# Varying an antibody Fv against a MIP18 family-like protein

The surface this antibody covers is made of several helices and an exposed loop, with hydrophobic side chains lying among charged and polar ones. It belongs to a bacterial MIP18 family-like domain-containing protein. All structures here are modeled, so every effect on binding is a prediction rather than a measurement.

Target sequence: MPTKKQVETLLKTIPDPELGISVVDLGLIYGVTVAPKTGMVTILMTLTTIGCPLFHLIADPIKEAVGGLPGVKKVDVDLTFEPPWSVELMSREARIQLGFD

Starting Fv: VH: QVQLVQSGAEVKKPGSSVKVSCKASGGTADIVLYHWVRQAPGQGLEWIGRIIPEFGTINYNQKFKGRATITADKSTSTAYMELSSLRSEDTAVYYCARELILAGVQRIYWGQGTLVTVSS VL: QIQLTQSPSSLSASVGDRVTITCSASSSIYIVYWYQQKPGKAPKAWIYYTSGLASGVPSRFSGSGSGTDYTLTISSLQPEDFATYYCQQSPGYLWTFGGGTKVEIK

Predicted starting complex, target first:
């Protein structure tokens, strides 16, 4: 089973399909829960745009990547807008690249 | 400075195997991926598969599953691709591509290519 | 599985011409990458994230698109732009390439 940190590192390989910045650096990942007893990994995330119909373009690559880690039996990707996303959730480097200094 | 140097050209008989290496140097990243792509003469680019060395996780194009084996050696920054049961249609230039991700930003660098010729 | 269809497969144009290459996806996608490949050489990353030019790429190149339809445009073709251009998308770590567009100078 992966650690929470290993999952978070792997999620850096998943770009937001509109912005091309990883979902981690955009601040879209609100939580990662690893349940070693069941083999479950749960990822709680948001989107920069409420009501985006393309959530599955992010969620499906996440499930495939995390599901490939040793010991993982199931991956859930849950969407929330509580709290709403804001530019302050982005990493400093992502803010610089996108011009939000 | 990112550099990828691949092993030299090979001539193989049908039914044999080939193993191509890709040695990387340079580049700072939070995570690195290696992809293998081939190009038959006069044809387009065809993705073979990918490895994430940190996790040892591998994905293959279904077309090559069972024939392609992708590995990596983290200590030497070298990726490998082995293709077994070679046929004449496997004649191609085989490229490695290194994906570097730093602070959520991806950059992709290509090796020079390795010509593999399969002929009897 | 998503298929990418590039159009045209080849074209001939004169120096100074505006050139447009299209990449059409079999279903909706958001990110297309473009590569330039010169004869006998490895591909080079040319455009990231539909519209982001790679380092050293001249400003006469641009990329745009959404949904199923994406374009690479060269505003004023130069002799050094003679190459084959490939589009690519990367859903779930599975790379898919278009068939390529060969640009020839008249």
């Amino acid at each position: 089973m992966p650690t929470k940190k290993q999952v978070e590192t792997l999620l850096k390989t998943i770009p937001d399909p509109e912005l091309g910045i990883s979902v981690v650096d955009l601040g879209l990942i609100y939580g990662v829960t690893v349940a070693p007893k069941t083999g479950m990994v749960t990822i709680l995330m948001t989107l920069t745009t409420i009501g985006c119909p393309l959530f599955h373009l992010i969620a499906d690559p996440i499930k495939e990547a995390v599901g490939g880690l040793p010991g993982v039996k199931k991956v859930d990707v849950d969407l929330t807008f509580e709290p709403p996303w804001s530019v302050e959730l982005m990493s400093r480097e992502a803010r610089i690249q996108l011009g939000f200094d | 400075q990112v550099q990828l140097v691949q092993s030299g050209a090979e001539v193989k008989k049908p039914g044999s195997s080939v193993k191509v290496s890709c040695k990387a140097s340079g580049g700072t990243a939070d995570i690195v991926l290696y992809h293998w792509v081939r190009q038959a003469p006069g044809q387009g680019l065809e993705w073979i598969g990918r490895i994430i060395p940190e996790f040892g996780t591998i994905n293959y194009n279904q077309k090559f599953k069972g024939r392609a084996t992708i590995t990596a050696d983290k200590s030497t920054s070298t990726a490998y691709m082995e293709l077994s049961s070679l046929r004449s249609e496997d004649t191609a230039v085989y490229y490695c591509a290194r994906e570097l991700i730093l602070a959520g930003v991806q950059r992709i660098y290509w090796g020079q290519g390795t010509l593999v010729t399969v002929s009897s | 599985q998503i298929q990418l269809t590039q159009s045209p497969s080849s074209l001939s144009a004169s120096v100074g011409d505006r050139v447009t290459i299209t990449c059409s996806a079999s279903s909706s996608i958001y990110i297309v990458y473009w590569y330039q490949q010169k004869p006998g050489k490895a591909p080079k990353a040319w455009i990231y994230y539909t519209s982001g030019l790679a380092s050293g790429v001249p400003s006469r190149f641009s990329g745009s698109g959404s949904g199923t339809d994406y374009t690479l445009t060269i505003s004023s073709l130069q002799p050094e732009d003679f190459a084959t251009y490939y589009c690519q998308q990367s859903p779930g770590y599975l790379w898919t390439f278009g068939g390529g567009t060969k640009v020839e100078i008249k």

Antibody residues carry H: for the heavy chain or L: for the light chain, and are numbered sequentially along each chain. Residues without a prefix belong to the target. Each design is built on the best one so far, called the reference, and compared with it.

## L:glycine 52 to arginine and L:proline 91 to tyrosine

Mutating L:glycine 52 to arginine and L:proline 91 to tyrosine gives a design that ranks better than the start. In CDR-L2, L:Gly52 has no stable contact with the target, whereas L:Arg52 hydrogen-bonds to the backbone of Leu19. In CDR-L3, L:Pro91 only grazes Pro61, while L:Tyr91 rests against both Leu57 and Pro61 on a target helix.

Both larger side chains seem to bridge gaps, though this design cannot divide the credit between them. Both mutations enter the reference.

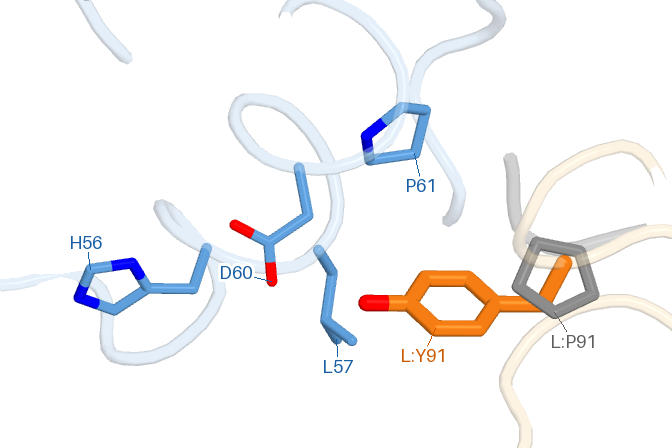
L:proline 91 to tyrosine, with the old side chain gray, the new one orange, and target residues His56, Leu57, Asp60 and Pro61 blue. Throughout, dashed lines are the polar contacts of just the one model drawn; the discussion ignores those that don't recur across predictions.

## H:aspartate 30 to lysine

With H:aspartate 30 changed to lysine, predicted binding is far weaker. H:Asp30, in CDR-H1, lies against Lys12 and forms a salt bridge with it. The variant cannot be placed reliably on the target, so its contacts are unknown, but replacing an attractive charge pair with two positive charges is a likely cause. The aspartate stays.

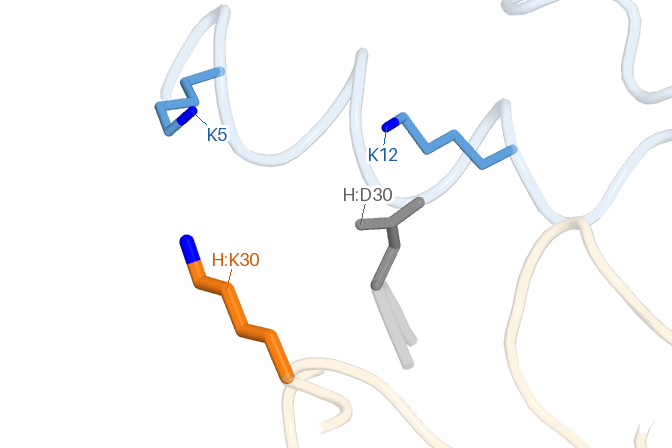
H:aspartate 30 to lysine, overlaid on the reference pose near target Lys5 and Lys12.

## H:leucine 33 to isoleucine

The design taking H:leucine 33 to isoleucine scores below the reference. Either side chain at this CDR-H1 position merely brushes Thr13, so the local contacts do not explain the result. Elsewhere, L:Tyr91 loses its packing against Leu57. Branching closer to the backbone may shift the neighboring loops, and the reference keeps leucine.

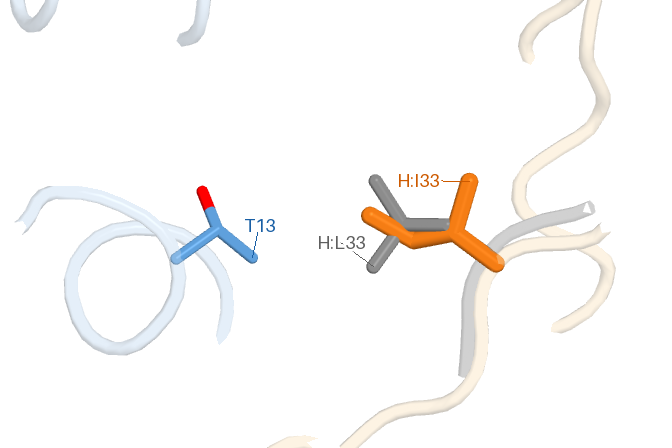
H:leucine 33 to isoleucine beside target Thr13.

## H:valine 105 to leucine

Changing H:valine 105 to leucine yields an Fv that is predicted to bind more tightly. H:Val105, in CDR-H3, contacts Gln97, and leucine keeps that contact while also meeting Ile21 in the target's loop. The longer hydrophobic side chain plausibly fills the space between loop and helix more fully. This design becomes the reference.

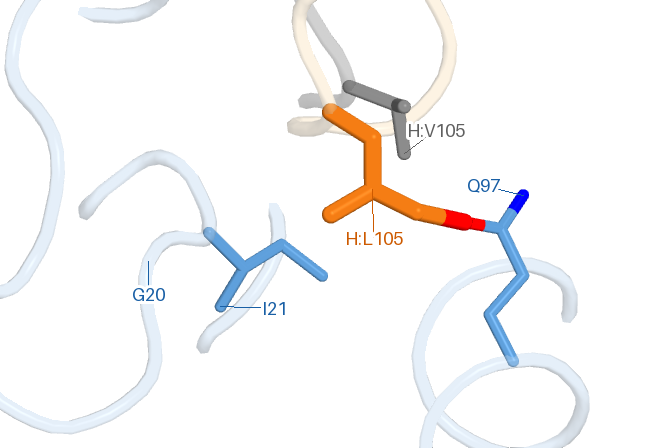
H:valine 105 to leucine with target Gly20, Ile21 and Gln97.

## L:tyrosine 30 to phenylalanine

Mutating L:tyrosine 30 to phenylalanine leaves the ranking about the same. The CDR-L1 tyrosine sits against Pro17 and Leu57, and phenylalanine touches these along with Glu18 and Leu54. The shared ring probably does the useful work, and a wider spread of contacts need not improve a prediction. The reference retains tyrosine.

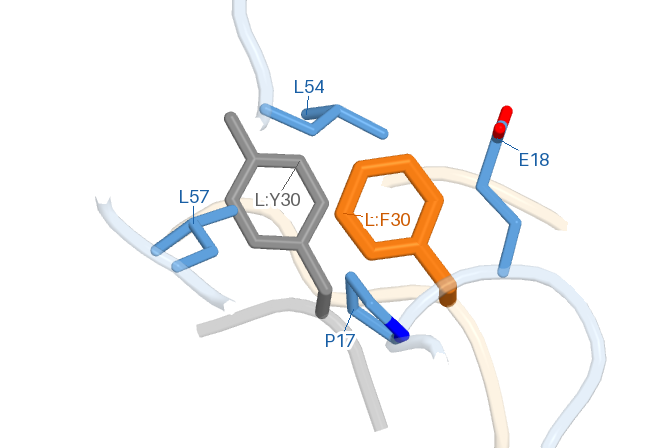
L:tyrosine 30 to phenylalanine among target Pro17, Glu18, Leu54 and Leu57.

## L:tyrosine 49 to phenylalanine

A design with L:tyrosine 49 changed to phenylalanine is expected to be a stronger binder. L:Tyr49, in CDR-L2, lies on Gly20 and hydrogen-bonds to its backbone. Phenylalanine gives up that bond but covers Leu19 as well as Gly20.

Burying a hydroxyl means stripping water from it, a cost that a hydrogen bond does not always repay. A plain ring may therefore suit this loop better. L:Phe49 is carried forward.

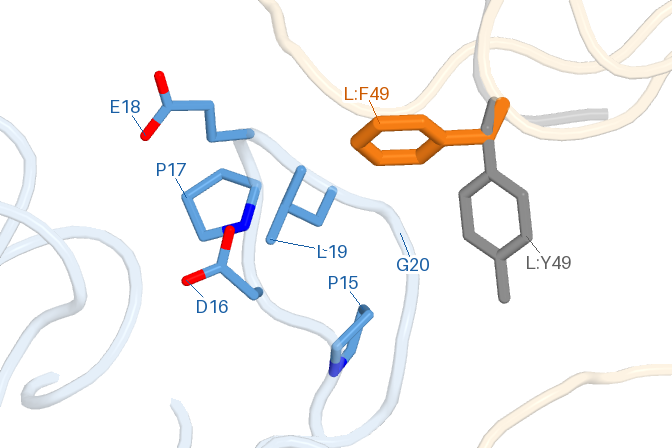
L:tyrosine 49 to phenylalanine against the target loop from Pro15 to Gly20.

## H:alanine 103 to methionine

The mutation of H:alanine 103 to methionine ranks worse. At this CDR-H3 position both residues contact Glu93, so the added length finds no new partner. Elsewhere, H:Thr57 gains contact with Leu69 and H:Asp30 is no longer close to the like-charged Asp25, but H:Ile101 loses its packing against Lys12. These scattered changes suggest that the extra bulk nudges the whole Fv. Alanine remains.

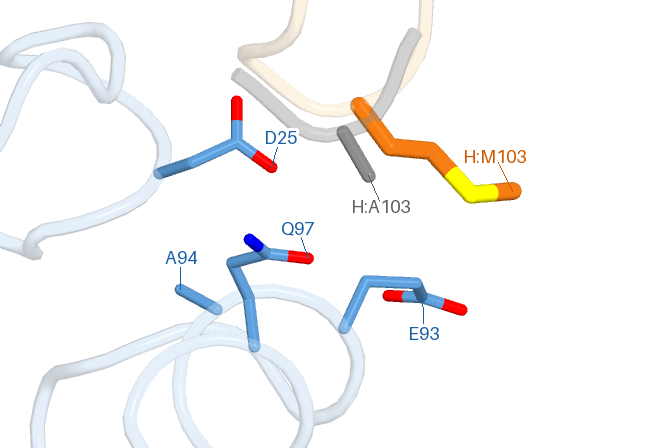
H:alanine 103 to methionine near target Asp25, Glu93, Ala94 and Gln97.

## L:tyrosine 91 to alanine

Predicted binding is weaker after mutating L:tyrosine 91 to alanine. In the reference the ring leans on Pro61, while alanine makes no lasting contact with the target. Aromatic rings often stack well on proline, and this single mutation supports a contribution from the tyrosine side chain itself. L:Tyr91 is kept.

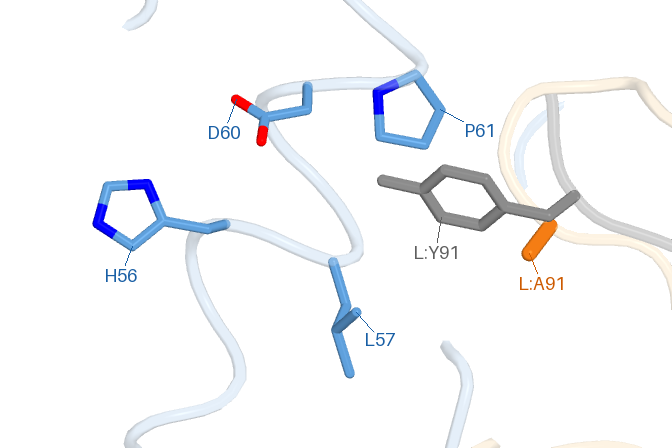
L:tyrosine 91 to alanine facing target His56, Leu57, Asp60 and Pro61.

## L:phenylalanine 49 to leucine

Taking L:phenylalanine 49 to leucine produces a design that scores far below the reference. Leucine still reaches Gly20 but loses Leu19, and H:Ile31 also comes away from Thr9. Hydrophobicity alone appears insufficient here: a broad, flat ring can probably lie along the loop in a way that a branched side chain cannot. Phenylalanine stays in place.

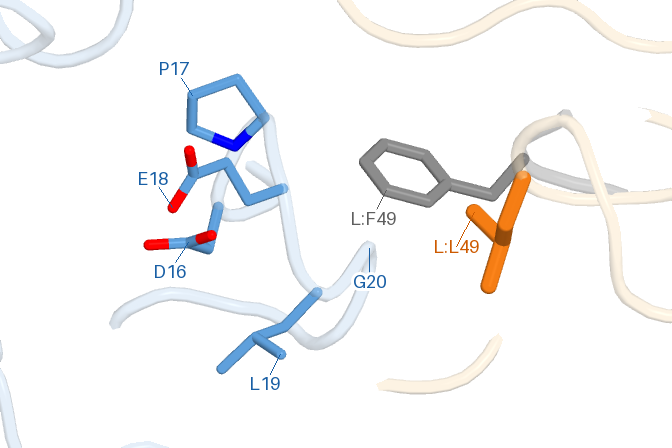
L:phenylalanine 49 to leucine beside target residues Asp16 to Gly20.

## H:alanine 103 to leucine and L:tyrosine 91 to lysine

An Fv combining H:alanine 103 to leucine with L:tyrosine 91 to lysine is predicted to bind much more weakly. H:Leu103 contacts only Glu93, as alanine does, while L:Lys91 gives up the packing on Pro61 and finds no steady partner. H:Asp30 also moves clear of Asp25, which does not rescue the design.

Added bulk at one position and a missing ring at the other could both hurt, but their shares are unresolved. Neither mutation is adopted.

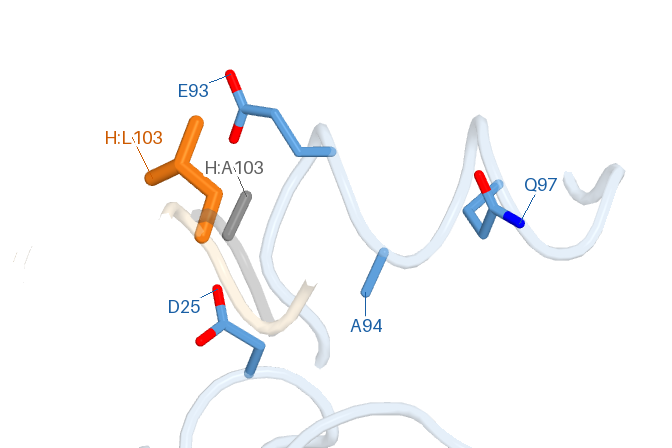
H:alanine 103 to leucine with target Asp25, Glu93, Ala94 and Gln97.

## H:leucine 105 to valine

Returning H:leucine 105 to valine ranks worse, in agreement with the earlier comparison. This time valine touches both Ile21 and Gln97, just as leucine does, although nearby H:Ile101 loses contact with Lys12. Simply reaching Ile21 therefore cannot account for leucine's advantage, which may come from a snugger fit or better support of CDR-H3. Leucine is retained.

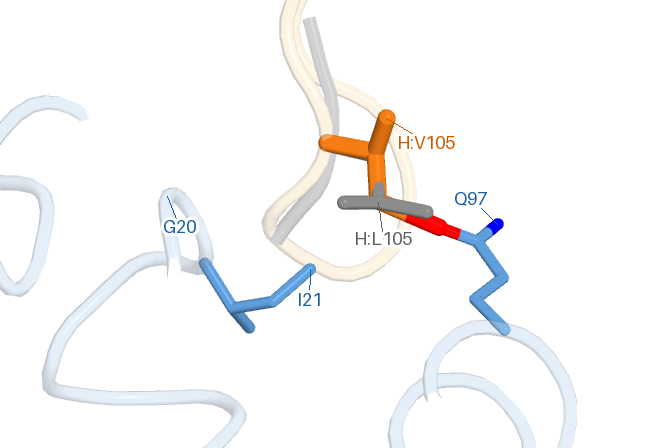
H:leucine 105 to valine near target Gly20, Ile21 and Gln97.

## H:isoleucine 31 to leucine and L:phenylalanine 49 to tyrosine

With H:isoleucine 31 changed to leucine and L:phenylalanine 49 to tyrosine, the design is expected to be a far weaker binder. H:Ile31, in CDR-H1, spans Thr9 and Thr13 on neighboring turns of a helix, but leucine holds only Thr9. L:Tyr49 contacts Pro15 and Gly20 instead of Leu19 and Gly20, and L:Tyr93 loses its packing against Ala65.

Tyrosine already ranks below phenylalanine at this site, so it probably explains some of the drop. The heavy-chain mutation is not tested alone. The reference is unchanged.

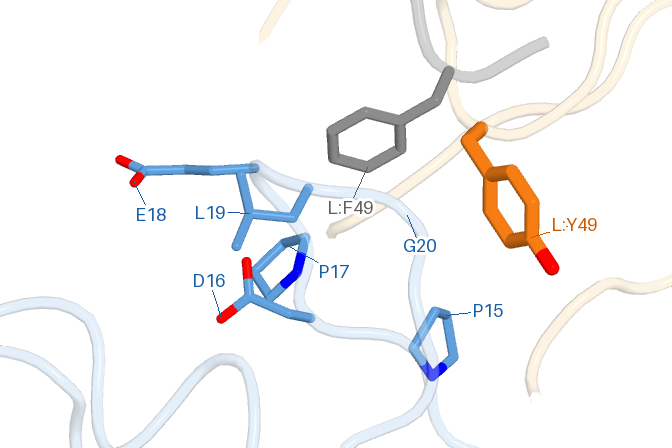
L:phenylalanine 49 to tyrosine along target residues Pro15 to Gly20.

## H:aspartate 30 to glycine and L:phenylalanine 49 to arginine

Together, H:aspartate 30 to glycine and L:phenylalanine 49 to arginine score far below the reference. No dependable pose emerges, so any explanation rests on what is removed. Glycine cannot form the salt bridge to Lys12, though it also eliminates a negative charge near Asp25. Arginine puts a flexible, charged group where a ring covers Leu19 and Gly20. Either mutation could be costly, and both are set aside.

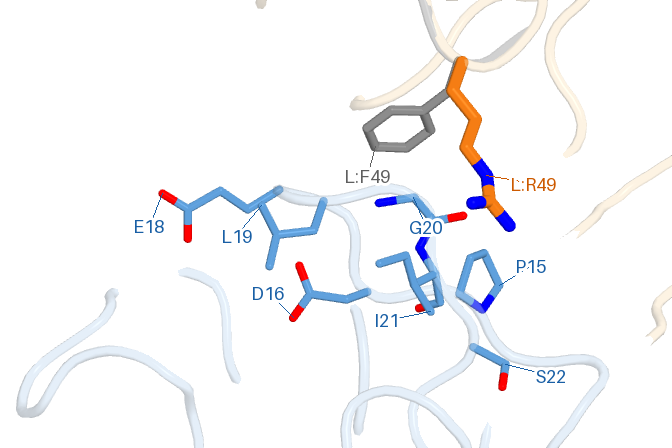
L:phenylalanine 49 to arginine, superimposed on the reference pose with target Pro15, Asp16 and Glu18 to Ser22.

## H:phenylalanine 55 to aspartate and H:isoleucine 101 to leucine

Mutating H:phenylalanine 55 to aspartate and H:isoleucine 101 to leucine makes predicted binding much weaker. In the reference, H:Phe55 of CDR-H2 nestles among Gln6, Thr9, Leu10 and Leu69, while H:Ile101 of CDR-H3 lies against Lys12 and Thr13.

The variant's placement is too uncertain to assign contacts. A carboxylate would be a poor match for a patch lined with leucines, but the altered branching in CDR-H3 could matter too. Both original residues stay.

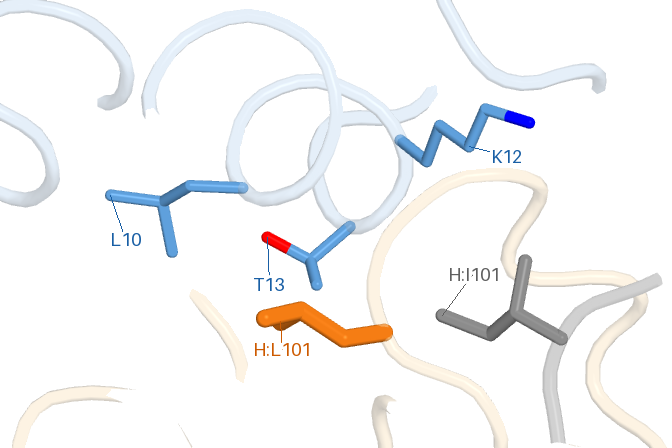
H:isoleucine 101 to leucine, laid over the reference pose beside target Leu10, Lys12 and Thr13.

## H:alanine 103 to arginine and H:leucine 105 to threonine

The design pairing H:alanine 103 to arginine with H:leucine 105 to threonine ranks far worse. H:Arg103 keeps the contact with Glu93 and adds a salt bridge to it. The smaller, polar H:Thr105, however, loses Ile21 and only skims Gln97. H:Ile101 also parts from Lys12, and the backbone hydrogen bond between H:Gly104 and Ser22 disappears.

The new salt bridge apparently cannot make up for a less well seated CDR-H3, whichever mutation disturbs the loop. Neither is carried forward.

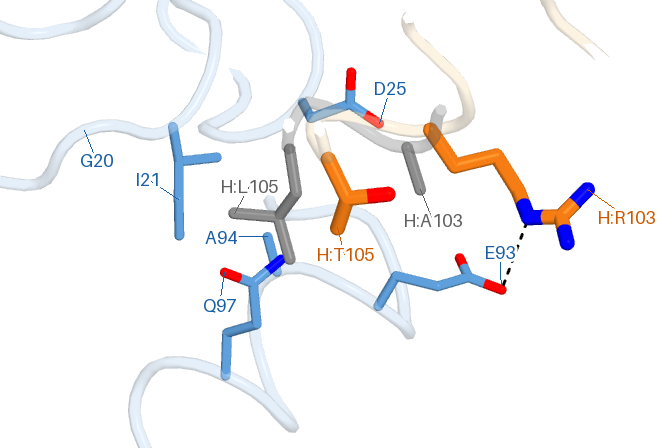
H:alanine 103 to arginine and H:leucine 105 to threonine with target Gly20, Ile21, Asp25, Glu93, Ala94 and Gln97.

## The resulting Fv

The best design of the series combines L:glycine 52 to arginine, L:proline 91 to tyrosine, H:valine 105 to leucine and L:tyrosine 49 to phenylalanine. It ranks far better than the start, and its interface is modeled with confidence.

Final Fv: VH: QVQLVQSGAEVKKPGSSVKVSCKASGGTADIVLYHWVRQAPGQGLEWIGRIIPEFGTINYNQKFKGRATITADKSTSTAYMELSSLRSEDTAVYYCARELILAGLQRIYWGQGTLVTVSS VL: QIQLTQSPSSLSASVGDRVTITCSASSSIYIVYWYQQKPGKAPKAWIYFTSRLASGVPSRFSGSGSGTDYTLTISSLQPEDFATYYCQQSYGYLWTFGGGTKVEIK

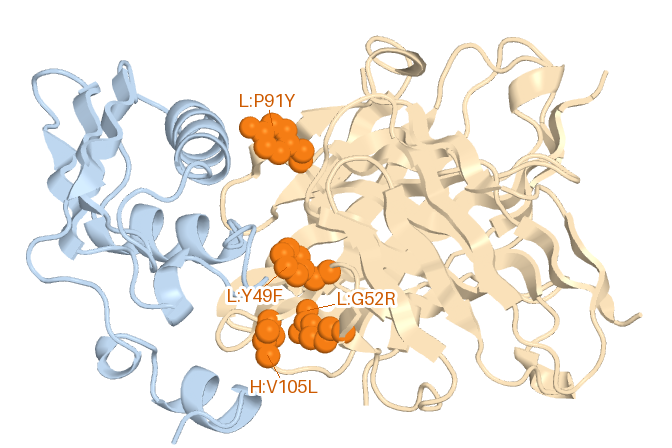
The whole final complex, with the target pale blue, the Fv pale orange, and side chains that differ from the start as orange spheres.

## What this target wants from a binder

Along the target's first helix, the predictions favor an acidic H:Asp30 opposite Lys12, despite nearby Asp25. Hydrophobic H:Ile31, H:Phe55 and H:Ile101 cover the same helix, although each is varied only alongside another mutation.

At the exposed loop, they favor the plain aromatic ring of L:Phe49 over Leu19 and Gly20, and the aliphatic H:Leu105 between Ile21 and Gln97. The backbone of H:Gly104 hydrogen-bonds to Ser22 and Asp25, and a small H:Ala103 is preferred beside Glu93.

Light-chain rings complete the modeled interface: L:Tyr91 meets Pro61, and L:Tyr93 contacts Ala65 and hydrogen-bonds to Thr13. L:Tyr30 covers Pro17, Leu54 and Leu57, where phenylalanine serves about equally well. The value of L:Arg52 is uncertain, since it is never tested alone and is not among the final contacts.

The predictions argue against a positive charge facing Lys12, extra bulk in place of H:Ala103, a shorter side chain in place of H:Leu105, and removal of the rings of L:Phe49 or L:Tyr91. Even a conservative exchange such as H:leucine 33 to isoleucine can weaken predicted binding.